A nanobody against a Caudoviricetes hydrolase

The target is a hydrolase from Caudoviricetes: MSRRYYLAGPMSGHPGHNYPAFAEAADRLRNRGLIVVSPHELHGGDTSQPWTYYLRRDLRALLDCDWLVMLTGWESSTGATLEHRVATQLGMPCIEYADLLATLRGDNREPALRALLDARARVKAVRR

The starting nanobody, numbered sequentially along its chain: QVQLVETGGGLVQPGGSLRLSCTASGFTFDGYYMNWVRQAPGKGLEWLSGISKSGGFTSYADSVKGRFTISRDNAKNTLYLQMNSLQPDDTAVYFCARNPLPIFTPNVDFLAYWGQGTQVTVSS

The predicted pose of the binder on its target:
């Protein structure tokens, strides 16, 4: 069964709302067989709505994911740090993008990765 | 080999303060989120606090929020827990712990590397 990875990172205050960074991360993770949910694709390039409109959409998408993946600069982003706090309260594992890539490239990290995957299954079951 | 060594425990009166330290070796300390966990007599493990690689993000269990402060000094490979307003219910063995991967989750089942623990006793 496919696990869903939500991308969190700075968007406001960056050129093009940082879409190139989100797109690159999404492409790389998808090339590794992961199902990626990225807010840059949920928004469709629309910037005409209030911030809370996008936050509502993004949070709905986050709630249906299994992992939070944090892009570079996430600690200084109001949206990303909020999403990180929500994921933490839900018991959703959070990993930085560079670390996820390194884990996926490592051939012999299976026991640690399997343990994390088993925990995701438990989180999904609790939702009922 | 990963090694975590806690120090700074002891006997303290209610309302007192203690600062715990955890010295890390055998891994790239600033590459991992770090955690504090405790085990009270006859109880299970309780996750208390976690801190990001740089120290820029911290999280706390409700039971200790506002009284305990997690911090780290990556130059010294040391994790800290400042404990204020200690109560008898804070009596426990305190452990620093690390996940097997550079992840953050307040779930003790993911913690793979533990120190030996340091005893904190709060009594009048």
């Amino acid at each position: 069964m496919s696990r869903r990875y939500y991308l969190a990172g700075p968007m406001s205050g960056h050129p093009g709302h940082n879409y190139p960074a989100f797109a690159e991360a999404a492409d790389r993770l998808r090339n590794r067989g992961l199902i990626v949910v990225s807010p840059h694709e949920l928004h469709g390039g629309d910037t005409s709505q209030p911030w809370t409109y996008y936050l509502r959409r993004d949070l709905r998408a986050l709630l249906d994911c299994d992992w939070l993946v944090m892009l570079t600069g996430w600690e200084s982003s109001t949206g990303a740090t909020l999403e990180h706090r929500v994921a933490t309260q839900l018991g959703m594992p959070c990993i930085e993008y560079a670390d996820l890539l390194a884990t996926l490239r490592g051939d012999n990290r299976e026991p640690a990765l399997r343990a994390l995957l088993d925990a995701r299954a438990r989180v999904k079951a609790v939702r009922r | 080999q990963v090694q975590l060594v806690e120090t700074g425990g002891g006997l303290v009166q209610p309302g007192g303060s203690l600062r715990l330290s955890c010295t890390a070796s055998g891994f790239t300390f600033d590459g991992y989120y770090m955690n504090w966990v405790r085990q009270a007599p006859g109880k299970g493990l309780e996750w208390l606090s976690g801190i990001s690689k740089s120290g820029g993000f911290t999280s706390y269990a409700d039971s200790v929020k506002g009284r305990f402060t997690i911090s780290r000094d990556n130059a010294k490979n040391t994790l800290y827990l400042q404990m204020n307003s200690l109560q008898p219910d804070d009596t426990a063995v305190y452990f620093c712990a690390r996940n097997p991967l550079p992840i953050f989750t307040p779930n003790v089942d993911f913690l793979a590397y533990w120190g030996q623990g340091t005893q904190v006793t709060v009594s009048s």

All structures and effects on binding described here come from computational prediction, not laboratory measurement.

The first candidate, the Y33I variant of the binder, is predicted to lose affinity. Y33, in CDR1, only grazes target M70, W74, H84 and E96, yet with isoleucine the binder has no reliable placement. The tyrosine may matter more than its light contacts suggest, and it stays.

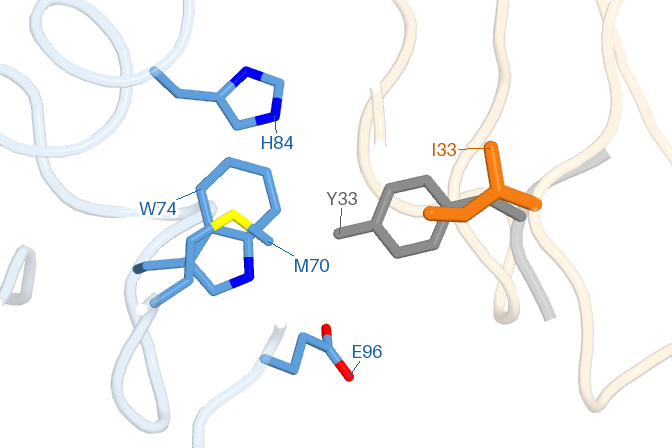
Y33I near target M70, W74, H84 and E96, with the old side chain gray, the new one orange and target residues blue. Each close-up shows one of several predicted models, with close polar atoms joined by dashes; only those that persist from model to model count as bonds in the text.

Adding Y33M, S54N and L101F to the starting binder should make binding weaker. Originally, S54 in CDR2 brushes target E75, and L101 in CDR3 rests against target T103 and L116. The altered complex is too uncertain to show which substitution does the harm, and none is kept.

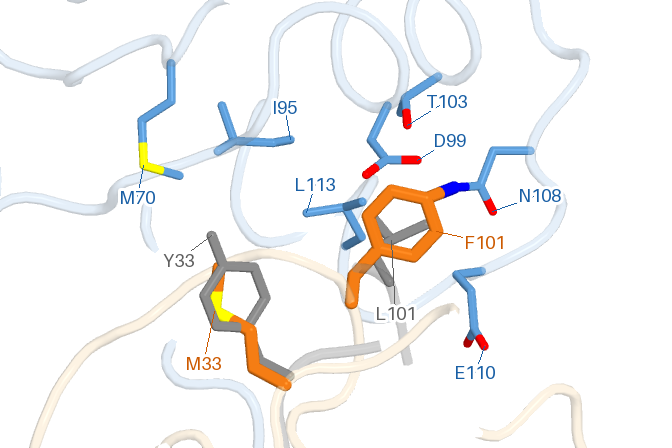
L101F and Y33M, with target M70, I95, D99, T103 and L113.

The next candidate pairs P100R with F110L in CDR3, and the computed verdict is a gain. Binder position 100 has no consistent contact before or after, while position 110 trades target L116 for R120. The binder shifts, bringing its F57 against target R85 and taking its L101 off target T103. Neither substitution can be credited alone, and both enter the best design so far.

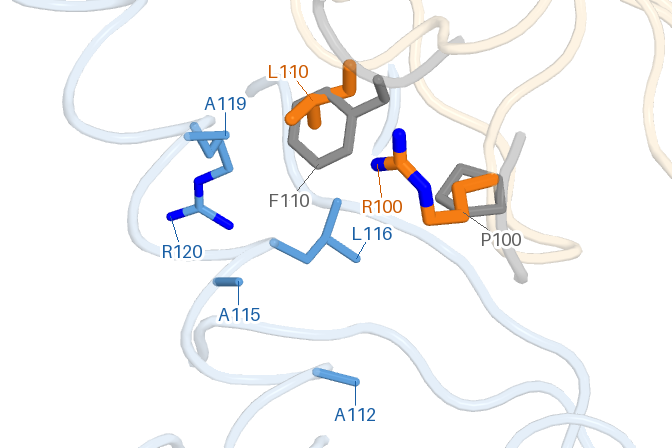
F110L and P100R, with target A112, A115, L116, A119 and R120.

The expected effect of Y32T, Y33F and L110E on that design's affinity is strongly detrimental. Beforehand, binder Y32 has no stable contact, Y33 lies lightly against the target and L110 meets target R120. Afterward, no dependable binding mode emerges, so the contacts cannot single out a cause. The set is dropped.

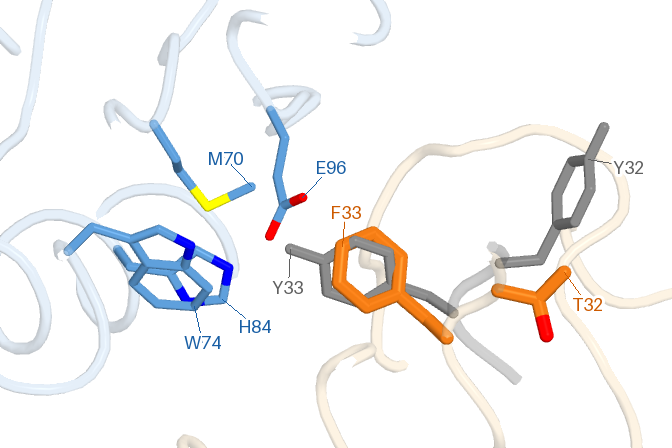
Y33F and Y32T, with target M70, W74, H84 and E96.

The Y32T, F104W and P106L variant looks, in the prediction, like a better binder than the best design so far. In CDR3, W104 keeps the old ring's contacts with target H84 and T88 and the backbone hydrogen bond to target C94. L106, like the proline, lies against target T88, and T32 makes no regular contact. The binder moves, and its I103 gains target P93 and L113. Larger nonpolar side chains may seat the loop better against the target helix, though their separate effects are unknown. All three are carried forward.

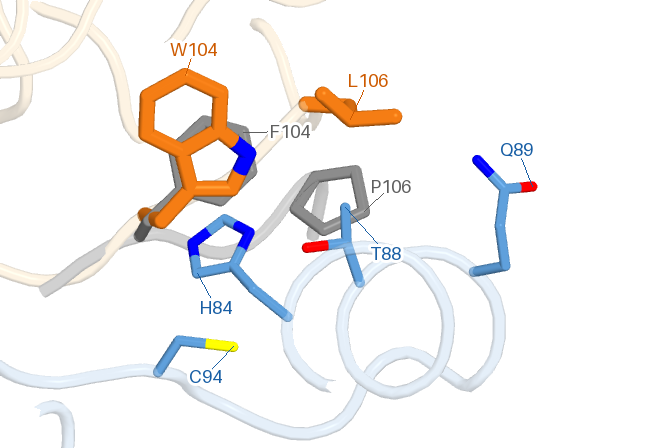
F104W and P106L, with target H84, T88, Q89 and C94.

With S52R, W104F and L106P installed, the nanobody is expected to be a far inferior binder. It cannot be placed with confidence. Two substitutions undo the recent CDR3 changes, while the other removes a small CDR2 serine that fits against target W74 and E75 and hydrogen bonds to the latter. Arginine could complement E75 in charge but may be too bulky here. None is retained.

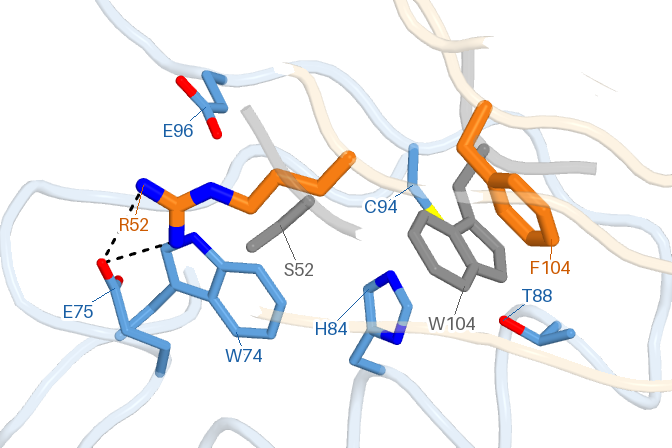
W104F and S52R, with target W74, E75, H84, T88 and C94.

The F57R and L101G variant is predicted to lose a great deal of affinity. In the best design so far, F57 spans target W74, E75, T81, H84 and R85, and L101 touches target A112 and L113. The variant finds no convincing orientation and is discarded. Arginine may be repelled by target R85, while glycine removes a nonpolar side chain and may loosen CDR3.

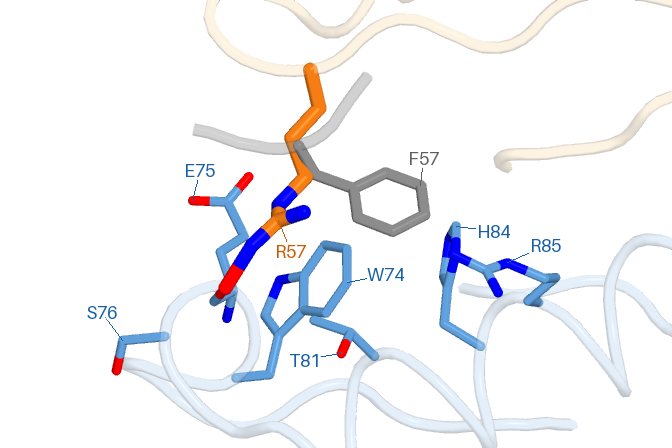
F57R, with target W74, E75, T81, H84 and R85.

Adding I103T alone should make binding much weaker. Binder I103 nestles against target W67, P93 and L113, whereas threonine only skims target W67, C94, I95 and L116. A smaller, polar side chain probably covers this hydrophobic patch poorly, and isoleucine stays.

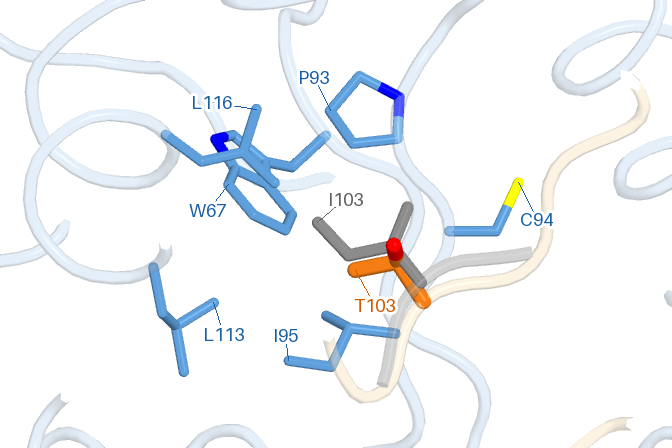
I103T, with target W67, P93, C94, I95, L113 and L116.

For Y33D, the computed verdict is a large loss. In the best design so far, Y33 hydrogen bonds to E96 on a target strand. Aspartate leaves the binder's position unresolved, plausibly because it is much shorter and brings negative charge toward that glutamate. Tyrosine is kept.

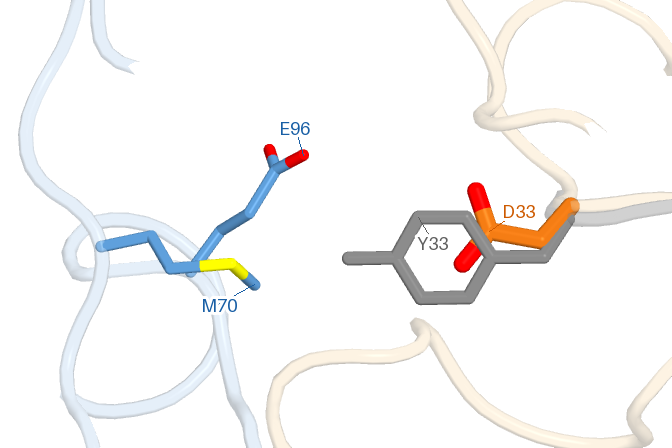
Y33D laid onto the earlier design's pose, with target M70 and E96.

The modelled effect of F57Y, I103F and W104F on affinity is detrimental. Y57 keeps most of the old ring's neighbours but loses target E75. F103 adds target I95 and L116 to the isoleucine's contacts, and F104 preserves the tryptophan's partners. These contacts do not clearly explain the loss, but touching more residues evidently need not mean a better fit. The candidate is set aside.

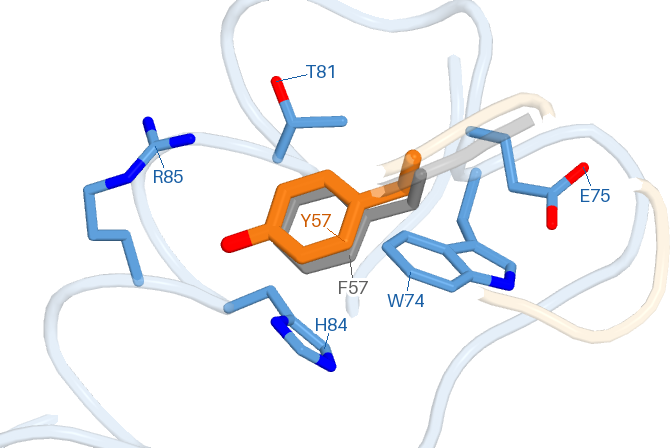
F57Y, with target W74, E75, T81, H84 and R85.

The I103W variant looks, as modelled, like a far worse binder than the best design so far. Isoleucine's fit against target W67, P93 and L113 gives way to an uncertain complex. Taken with I103T, this suggests that the patch selects for size and shape as well as hydrophobicity. I103 remains.

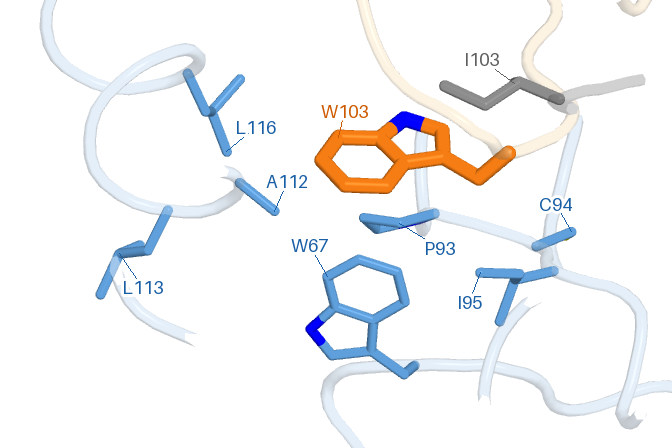
I103W, with target W67, P93, I95, L113 and L116.

With Y33A installed, the nanobody is predicted to be a markedly inferior binder. Alanine loses the hydrogen bond to target E96 and makes no lasting contact, and binder S52 comes off target W74. The tyrosine, which is retained, may therefore also help position CDR2.

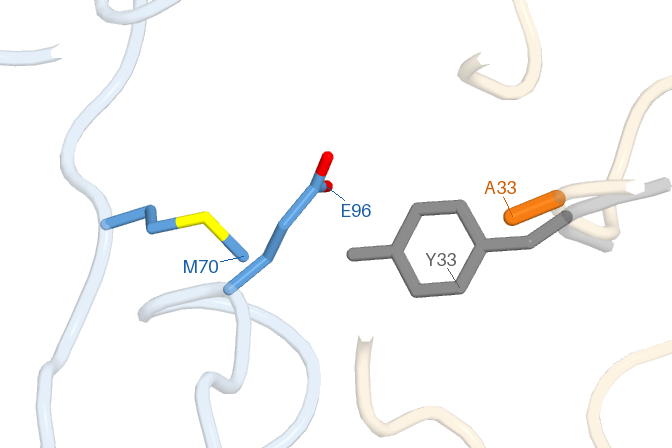
Y33A, with target M70 and E96.

The L101A variant is expected to lose affinity. Leucine lies against A112 and L113 on a target helix, while alanine hardly reaches L113. The longer nonpolar side chain seems needed to span the gap, and it stays.

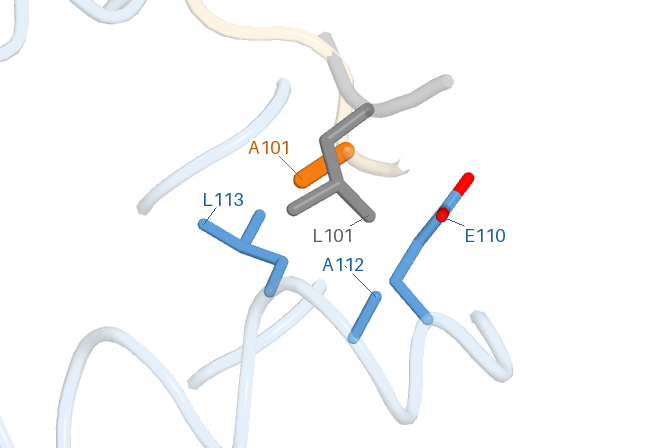
L101A, with target E110, A112 and L113.

Adding P102K should leave binding about the same. This CDR3 proline contacts target D99 and L113. Lysine keeps only D99, with no salt bridge despite the opposite charges. The position appears to have some tolerance, but with no advantage to lysine, proline remains.

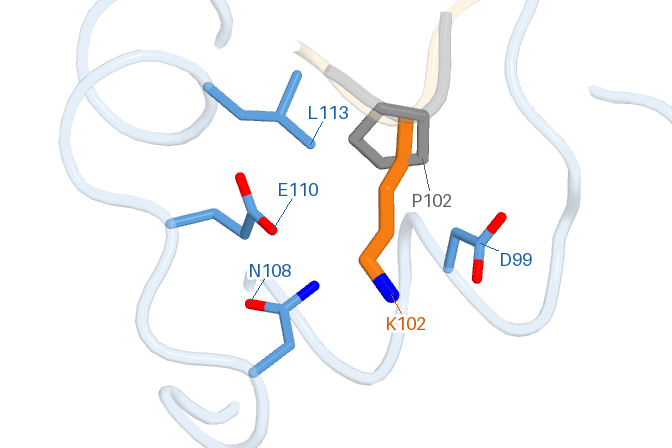
P102K, with target D99, N108, E110 and L113.

For L110E alone, the computed verdict is a gain. Neither leucine, at this stage, nor glutamate holds a steady contact with the target, so direct contacts do not explain it. Longer-range attraction to the target's arginine-rich C-terminal region is one possibility. E110 joins the best design so far. Since T32 is also present, suspicion for the earlier loss with Y32T, Y33F and L110E falls on Y33F, although CDR3 has changed since then.

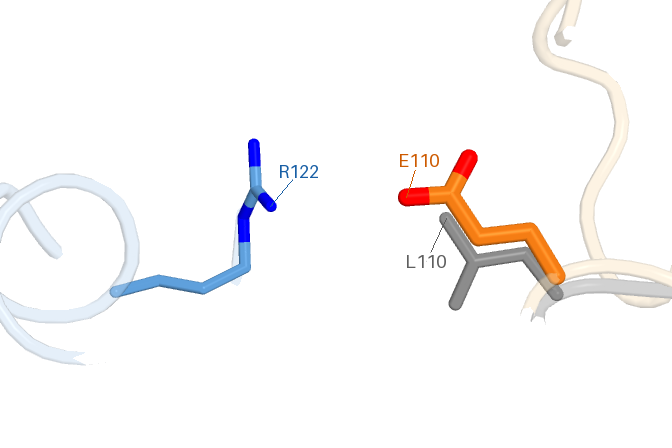
L110E, with target R122.

The predicted effect of I103F and W104L on this new design's affinity is strongly detrimental. F103 keeps target W67 and P93 but exchanges L113 for L116 and R120. L104 retains target H84 and the backbone bond to C94, but swaps T88 for W74. As the binder shifts, its R100 reaches target V123 and its L101 reaches target A119 and R120. Meanwhile, binder S52 loses its hydrogen bond to target E75, and binder K53 and F57 lose their packing against target E96 and R85, respectively. The new contacts apparently fail to offset the disturbance to CDR2, and the pair is dropped.

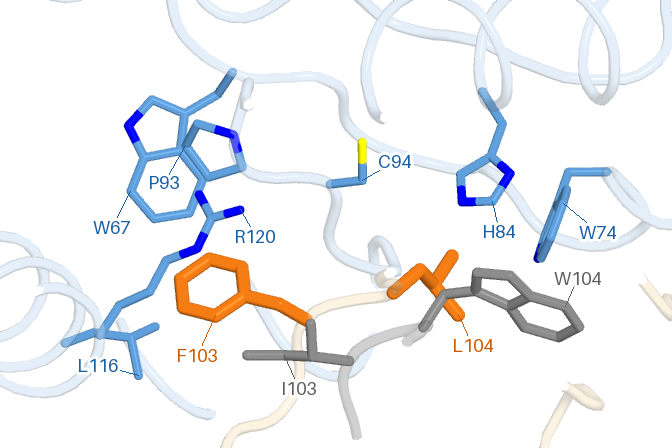
I103F and W104L, with target W67, W74, H84, P93, C94, L116 and R120.

The K53Y, P102V and W104S variant looks, by prediction, like a much worse binder than the best design so far. It gives up the K53 charge that forms salt bridges with target E96 and D99, the proline beside target D99 and L113, and the ring against target H84 and T88. No trustworthy arrangement results. Losing the charge or the ring could be responsible, but neither is isolated, and nothing is kept.

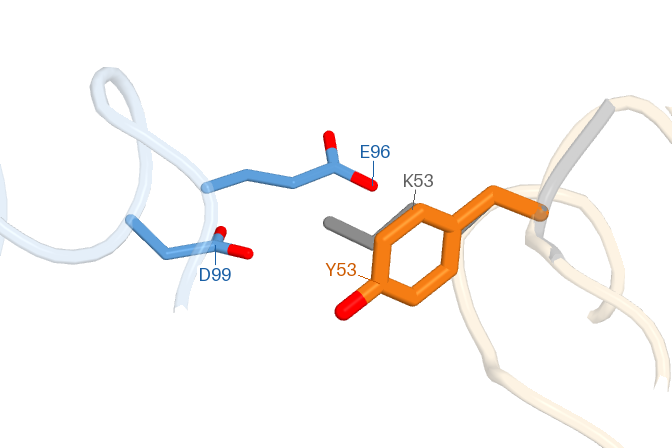
K53Y laid onto the earlier design's pose, with target E96 and D99.

The best design overall carries Y32T, P100R, F104W, P106L and F110E. It is predicted to bind far better than the starting nanobody, with moderate confidence in the modelled interface.

Its sequence: QVQLVETGGGLVQPGGSLRLSCTASGFTFDGTYMNWVRQAPGKGLEWLSGISKSGGFTSYADSVKGRFTISRDNAKNTLYLQMNSLQPDDTAVYFCARNRLPIWTLNVDELAYWGQGTQVTVSS

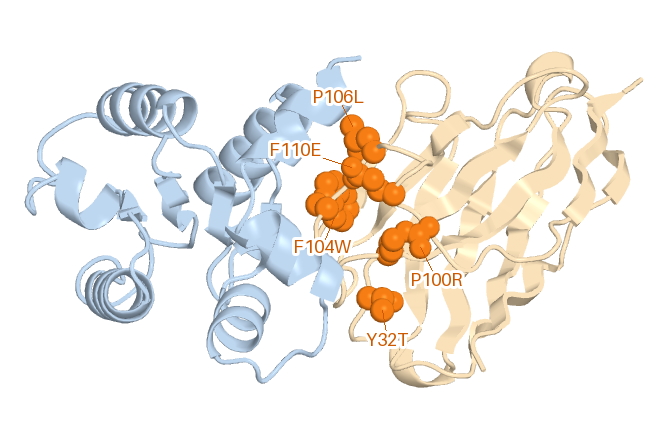
The whole final complex, with the target pale blue, the binder pale orange and side chains that differ from the start as orange spheres.

Against this target, the predictions favor a binder that combines polar contacts to an acidic surface with closely fitted nonpolar ones. On the polar side, binder Y33 hydrogen bonds to target E96, binder K53 pairs with target E96 and D99, and binder S52 and S54 hydrogen bond to target E75. Nearby, the binder's aromatic F57 covers the helical surface around target W74 and H84, and its T58 makes a backbone hydrogen bond to target R85.

In CDR3, they favor leucine at 101 against target A112 and L113, and a medium-sized hydrophobic residue, isoleucine, at 103 against target W67, P93 and L113. Tryptophan at 104 and leucine at 106 suit the target's H84 and T88 region, with the backbone of 104 bonded to target C94. Binder position 102 accepts proline or lysine, and glutamate is preferred to leucine at 110.

The clearest predicted liabilities, each tested singly, are replacing binder Y33, shortening L101 to alanine, and making I103 small and polar or very bulky. Arginine at binder position 52 or 57, loss of the K53 charge and a nonaromatic residue at 104 also look best avoided, though that evidence comes only from combined substitutions.